# Side-chain changes in a minibinder against a DUF4919 domain-containing protein

The binder covered a broad surface of its target, a DUF4919 domain-containing protein from Bacteroidota. On one side lay an exposed strand edge, flanked by helices bearing arginine, tyrosine and methionine. On the other lay a helical patch mixing nonpolar and polar side chains. The 86-residue minibinder met the former mainly with its first strand, and the latter with its second and third helices. All structures and effects on binding described here were computed, not measured.

Target sequence: MKTLLLGCLLVLPVLAHAQRPQNPRLKHELDSLYVIDQLYREALVDPSKSRLRDSIAQARHFPPGRESQGLMNLMMQTDSSNATRVYALINRYGYPGKTLVGTPTNEAAFYVLQHSARIAQYLPLVERAAQQGELPFRLYAMMLDRHLMYTQQPQVYGTQGMTYTGGKSFIWPIKDPAHVNARRKKAGFDQTVEANAQRLGIEYQPLTLDQVKQLPGYQIPK

Starting binder: MIEIVTNQDDDGIYIYVKPSDDNFTPEEAVDAIMKFFKEIFKKAGPDYREKMLKSFVNQMSQFNSFLPSDDNEKKMLAFLAELKKE

Predicted structure:
């Protein structure tokens, strides 16, 4: 049983007075997409979720001894279906942000997009939504940095690290690294670039693009 | 030789296999990916390891959809069980 999702919705009303979403049906649909997405992933990777895994396998009639294979296939079908549905919802409503669906539901479409093949296509939409306060700016910042890394440009917020086969892990080059922690704070990150690197398992050393291109075995991700 | 590049962020780890002059099977690529992932996994902080596992499952599911193999799926699931013991 997954009990985590309802806790946020139970703390109404507070100082910020939780706003009613303009589109409760859209909110419900996105909450359902996110719950199902997390459910299958947790059933696969969390050893404490064995009862959940068994319940899904029974309900879906997975063959005995193939329960994990069945979950994997179901997760893949759900991921593809969720992405397609999020694309359709965005086409109809624009980014389903705080005004339409409230918090934290306003993050659901972002996480589906972040796992999709269409990151570059949706980056301008996510930027506008973040600038309007419709989702946390730090999420846009992470998507921007990933796009910049893939296009061989310095990142802005220091959110991306890289590792090569046989190479050391490093933080991708940062634009104006001396001031990155000020940009991070303004964007809503609660850790410095140094603390974040440690969390990722990376020893922080600021590098330039030229220094990265000189690393043994360096090649651009595609 | 199979060369791998990953990037890591708050959302997890993203894995790319570089083009190579050598021929290799999908099974060989999965073996290389799992070995490489384990090395990074050991260095990460405990809360980030959970995100790494979720992103690994997501990407290996997509990889298996491009190059389907029952053997790869079984190896990946056994690998996840080994990492969870840590």
């Amino acid at each position: 049983m997954k009990t985590l999702l309802l806790g946020c919705l139970l703390v109404l009303p507070v100082l910020a007075h939780a706003q009613r979403p303009q589109n409760p049906r859209l909110k419900h649909e996105l909450d359902s997409l996110y719950v199902i997405d997390q459910l299958y992933r947790e059933a696969l990777v969390d050893p404490s979720k064995s009862r959940l895994r068994d319940s899904i396998a029974q309900a879906r009639h997975f063959p005995p001894g193939r329960e994990s294979q069945g979950l994997m296939n179901l997760m893949m079908q759900t991921d593809s279906s969720n992405a397609t549905r999020v694309y359709a919802l965005i086409n109809r409503y624009g980014y389903p942000g705080k005004t339409l669906v409230g918090t934290p539901t306003n993050e659901a479409a972002f996480y589906v997009l972040q796992h999709s093949a269409r990151i570059a296509q949706y980056l301008p939409l996510v930027e506008r939504a973040a600038q309007q306060g419709e989702l946390p700016f730090r999420l846009y910042a992470m998507m921007l940095d990933r796009h910049l890394m893939y296009t061989q440009q310095p990142q802005v917020y220091g959110t991306q690290g890289m590792t090569y086969t046989g190479g050391k892990s490093f933080i991708w080059p940062i634009k104006d690294p001396a001031h990155v922690n000020a940009r991070r704070k303004k964007a809503g990150f609660d850790q410095t670039v140094e603390a974040n690197a440690q969390r990722l398992g990376i020893e922080y050393q600021p590098l330039t693009l030229d220094q990265v291109k000189q690393l043994p075995g360096y090649q651009i991700p595609k | 030789m199979i060369e791998i590049v990953t990037n890591q962020d708050d959302d997890g780890i993203y894995i790319y296999v570089k083009p190579s002059d050598d021929n290799f099977t999908p099974e060989e690529a999965v073996d290389a990916i799992m070995k490489f992932f384990k090395e990074i996994f050991k260095k990460a902080g405990p809360d980030y390891r959970e995100k790494m596992l979720k992103s690994f499952v997501n990407q290996m599911s997509q990889f298996n959809s491009f190059l389907p193999s029952d053997d790869n799926e079984k190896k990946m699931l056994a690998f996840l069980a080994e990492l969870k013991k840590e």

Each variant was made from, and compared with, the best design so far. All changes refer to the binder.

## 1. F36Y and K43E

In the first helix, F36 rested against target T163, Y164 and T165, while K43 grazed target G201. The modelled interface deteriorated. The binder shifted, Y36 retained only T163, and hydrogen bonds from the first strand to target Y150 and T163 were lost. The added hydroxyl may have fitted poorly against the target strand, although the charge reversal at 43 could also have contributed.

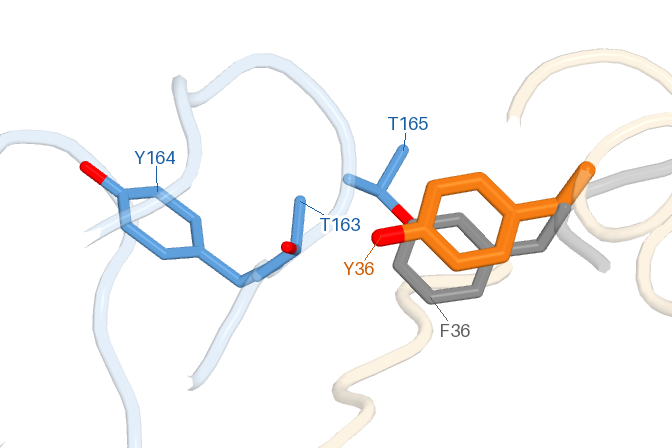
F36Y beside target T163, Y164 and T165, with the old side chain gray, the new one orange and target residues blue. Dashes in these pictures mark polar contacts in a single prediction; the description keeps to bonds found in a majority of the models.

## 2. A44E and G45D

Both positions lay in a loop near target R199, to which G45 made a backbone-to-backbone hydrogen bond. The pair was expected to reduce affinity sharply, and no reliable binding arrangement emerged. Acidic groups might seem suited to a nearby arginine, but this close approach may have depended on glycine's small size and flexibility.

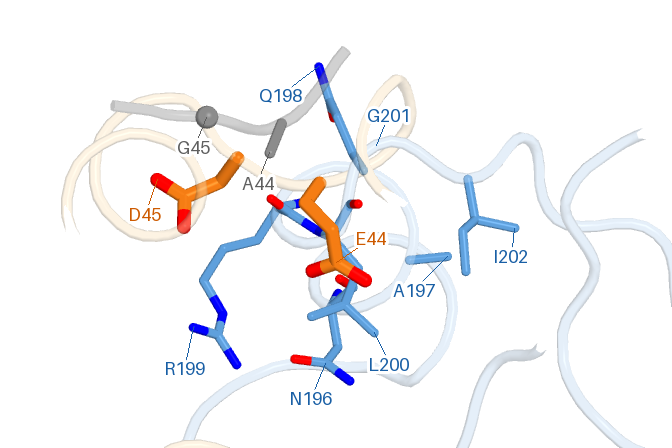
A44E and G45D near target R199, L200 and G201, overlaid on the earlier pose.

## 3. D9E and L53F

D9, in the first strand, contacted target M142 and hydrogen-bonded to target Q160; L53, in the second helix, brushed target V45. The modelled interface deteriorated severely, leaving the binder's placement uncertain. Glutamate preserved the charge but may have overreached the site, and the bulkier F53 could have disturbed helix packing.

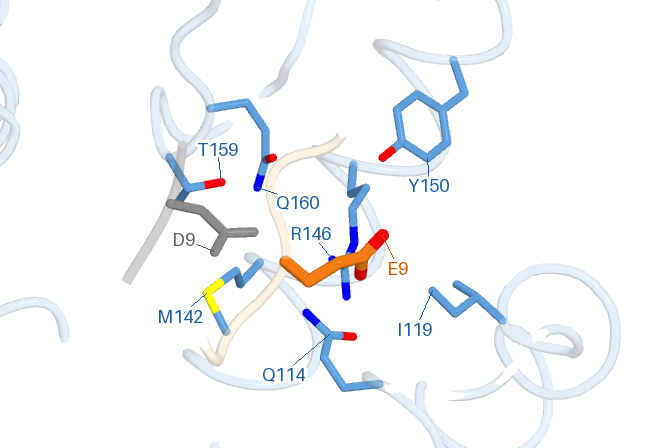
D9E near target M142, R146 and Q160, overlaid on the earlier pose.

## 4. D9Y and L77N

This variant replaced D9, the partner of target M142 and Q160, and L77, which lay against target S68 and Q69 from the third helix. A large reduction in affinity was predicted, with no dependable pose. Either a bulky ring in place of a small acid or the loss of a nonpolar helix contact could have been responsible.

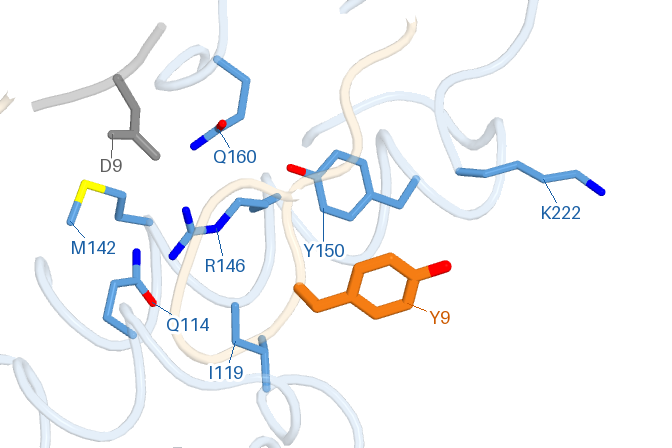
D9Y near target M142, R146 and Q160, superimposed on the earlier pose.

## 5. Q8Y and Y48A

Q8 paired its backbone with target G161 and hydrogen-bonded to target T163. Y48, in the second helix, covered target R199 and L200. With both replaced, the modelled interface deteriorated. Y8 lay against target G161, L200 and I202, but A48 made no lasting contact, and the binder moved, breaking the backbone bonds between I4 and target T165. The new packing apparently did not repay the disrupted strand pairing.

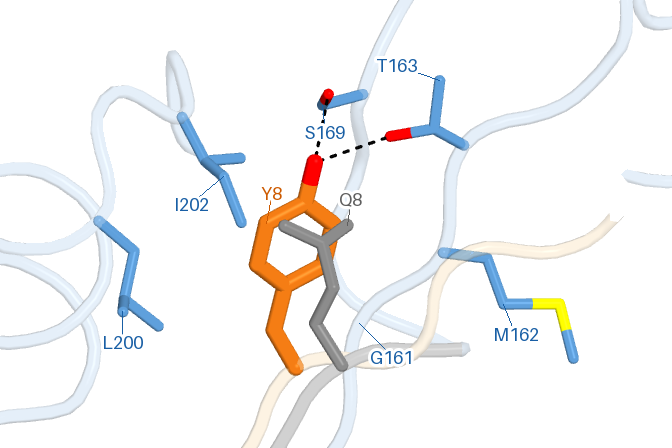
Q8Y among target G161, T163, L200 and I202.

## 6. V57Q and L77I

V57, in the second helix, sat against target L44, V45 and M75, and L77 against target S68 and Q69. The modelled interface improved, and both changes were carried forward. Q57 lay along target R41 and V45 and hydrogen-bonded to the R41 backbone, while I77 met target L44. Binder S61 also gained a hydrogen bond to target D79, though Q8 lost its bond to target T163. The pair may have worked together, with glutamine satisfying a backbone group and isoleucine taking over the nonpolar contact with L44.

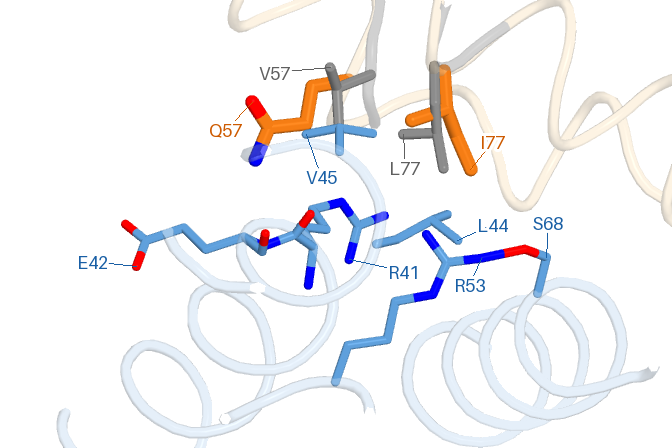
V57Q and L77I near target R41, L44 and V45, with the old binder overlaid on the new pose.

## 7. I40N and K51W

I40, in the first helix, lightly touched target T163 and S169, and K51, in the second, sat near the like-charged target R199. Despite removing that possible repulsion, the variant was expected to reduce affinity greatly, and it yielded no trustworthy pose. The contacts did not explain this; disruption of the binder's own packing was one possibility.

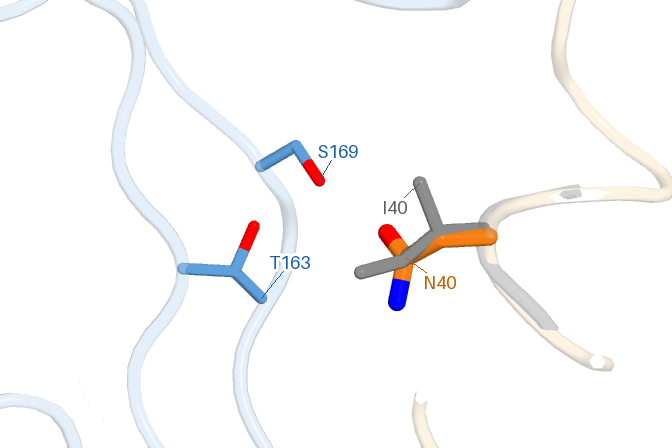
I40N near target T163 and S169, overlaid on the earlier pose.

## 8. E3H and F36L

E3, just before the first strand, skimmed target T165, and F36 lay against target T163 and T165. The modelled interface deteriorated drastically, and the binder could not be placed reliably. Taken with variant 1, this suggested that position 36 suited an unsubstituted aromatic ring, although neither variant changed it alone.

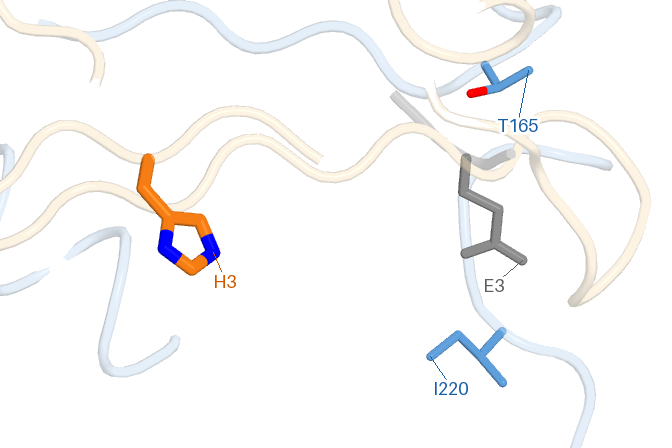
E3H near target T165 and I220, superimposed on the earlier pose.

## 9. D9E and K74F

D9 was hydrogen-bonded to target Q160, whereas K74, in the third helix, had no persistent target contact. The prediction was for much lower affinity, without a well-defined pose. Because D9E was shared with variant 3, the longer acid was the likelier cause, though an effect of F74 on the fold could not be excluded.

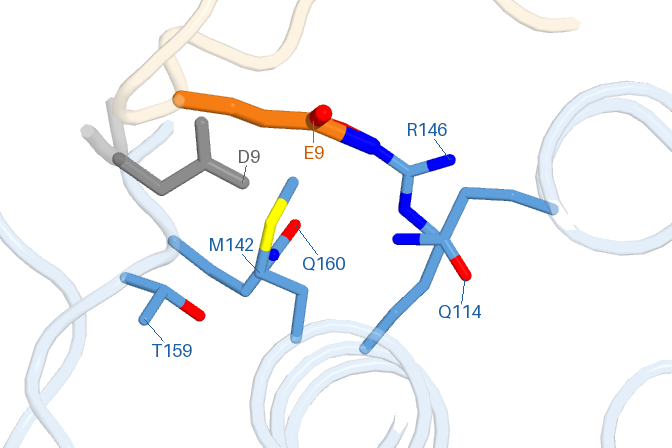
D9E near target M142, R146 and Q160.

## 10. V5I and N64Y

V5, in the first strand, contacted target M162 and Y164; N64, in the second helix, lay on target M72 and M76. The modelled interface was essentially unchanged, so neither change was kept. I5 touched target M162 and P221, and Y64 touched only M76. The larger side chains seemed to rearrange contacts without adding useful packing.

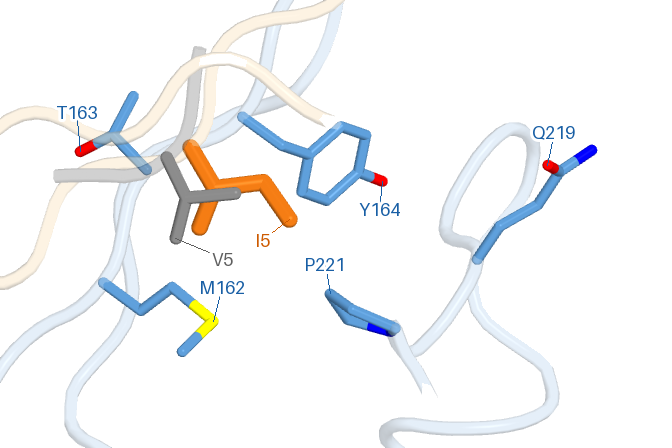
V5I among target M162, Y164 and P221.

## 11. I4L and I77F

I4 was bonded through its backbone to target T165, and I77 rested on target L44. Expected affinity stayed about the same, and the variant was set aside. L4 preserved the backbone bonds, which did not require a particular side chain. F77 reached target V45 as well as L44, suggesting that this patch had room for a larger nonpolar group without rewarding it.

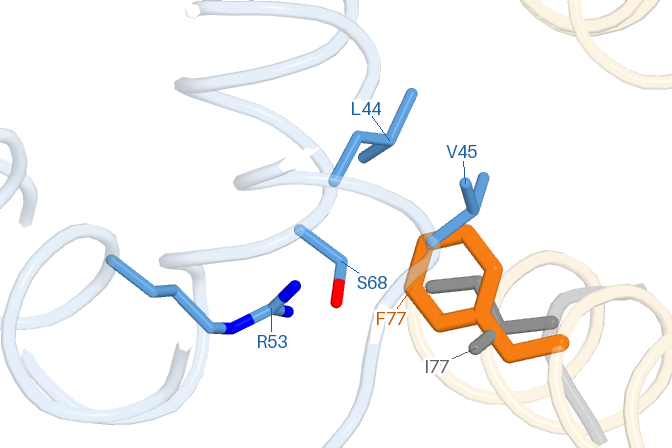
I77F beside target L44 and V45.

## 12. K43N and N64W

K43 made only a glancing contact with target G201, and N64 lay against target M72 and M76. The modelled interface neither improved nor deteriorated appreciably, and the best design so far was retained. N43 remained marginal, while W64 met the same methionines. As in variant 10, an aromatic ring at 64 brought no evident benefit, perhaps because it stayed partly exposed.

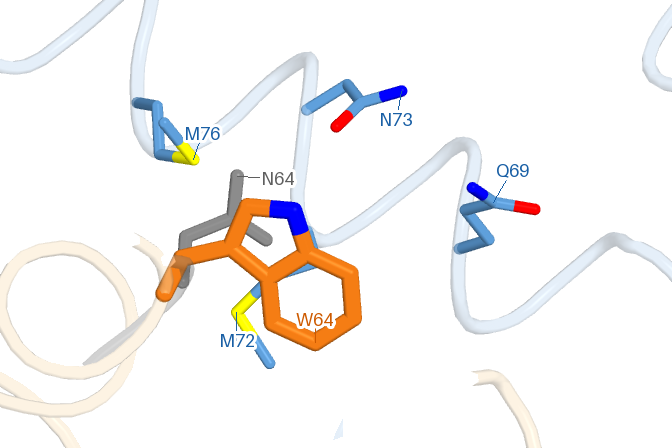
N64W beside target M72 and M76.

## 13. D9E and E73F

D9 bonded to target Q160. E73, in the third helix, contacted target Q69 and M72 and hydrogen-bonded to the Q69 backbone. A marked deterioration of the modelled interface followed. In a shifted pose, E9 touched target M142 instead of Q160, F73 lay on target L44 and M72, and I4 lost its backbone bonds to target T165. The longer acid may have displaced the strand, with the lost hydrogen bond at 73 adding to the cost.

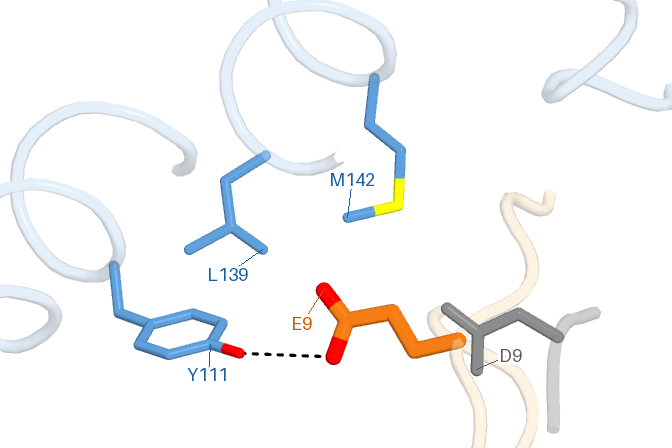
D9E near target Y111, L139 and M142, with the old binder overlaid on the new pose.

## 14. N7F and D70E

N7, in the first strand, touched target M149 and hydrogen-bonded to target Y150 and Q160. D70, in the third helix, lay against target R66. This pair was expected to enhance affinity, and both changes were carried forward. F7 nestled among target R146, M149, Y150 and P221, whereas E70 only skimmed target G65 and R66. Binder D47 gained a salt bridge to target R199, while D9 and Y16 lost hydrogen bonds to target Q160 and Y150, respectively. Burial of the ring probably outweighed the lost polar bonds, although N7F was not tested alone.

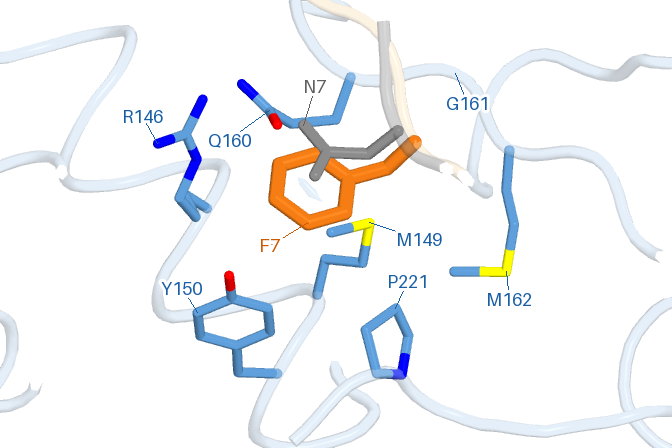
N7F among target R146, M149, Y150 and P221.

## 15. D11F and L80F

D11, in the loop after the first strand, contacted target Y111 and M142, and L80, in the third helix, was marginally in touch with target V45. The modelled interface deteriorated, and the changes were discarded. F11 additionally reached target F110 and L139, and F80 settled against V45, but binder E3 and Q8 lost hydrogen bonds to target Q219 and L200, respectively. The extra bulk may have nudged the strand, or the turn may have preferred aspartate.

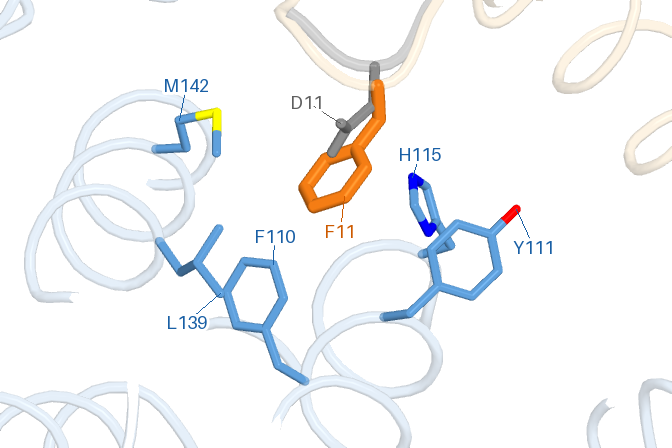
D11F among target F110, Y111, L139 and M142.

## The resulting design

The best design overall was variant 14, which carried N7F, V57Q, D70E and L77I. Its interface was modelled with confidence and was much improved over the starting one.

Final binder: MIEIVTFQDDDGIYIYVKPSDDNFTPEEAVDAIMKFFKEIFKKAGPDYREKMLKSFQNQMSQFNSFLPSEDNEKKMIAFLAELKKE

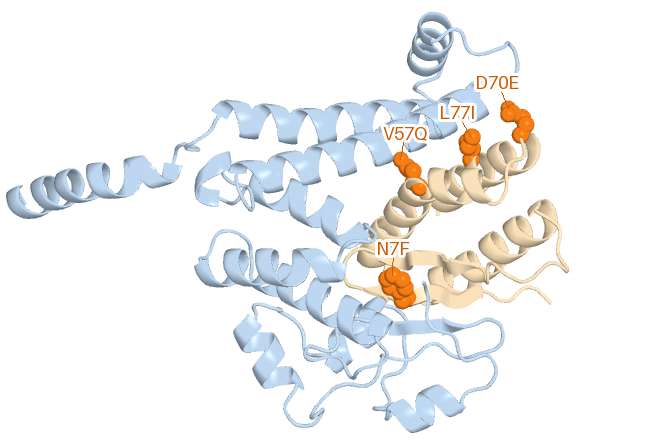
The final complex, with the target pale blue, the binder pale orange and side chains differing from the start as orange spheres.

## What the predictions favored at this target

The predictions favored a binder strand paired through the backbones of I4, T6 and Q8 with target T165, T163 and G161, and backed by F36. An aromatic ring at binder position 7 suited the site around target M149 and Y150. A short acid appeared important at position 9, which ultimately formed a salt bridge with target R146. Target R199 was held by the binder's acidic D10 and D47, the G45 backbone and the Y48 ring.

On the helical patch, the favored combination was a hydrogen-bonding glutamine at binder position 57, beside target R41, and a nonpolar residue at 77, against target L44. Binder positions 4, 5 and 77 tolerated other nonpolar residues, and 64 accepted aromatics, all without predicted gain.

Since every change came paired with another, the cautions remained inferences. The clearest was to avoid lengthening D9, as every variant that did so was predicted to bind far more weakly. Replacing F36, crowding the loop at G45, or adding rings at the expense of the first strand's hydrogen bonds to the target backbone was also disfavored.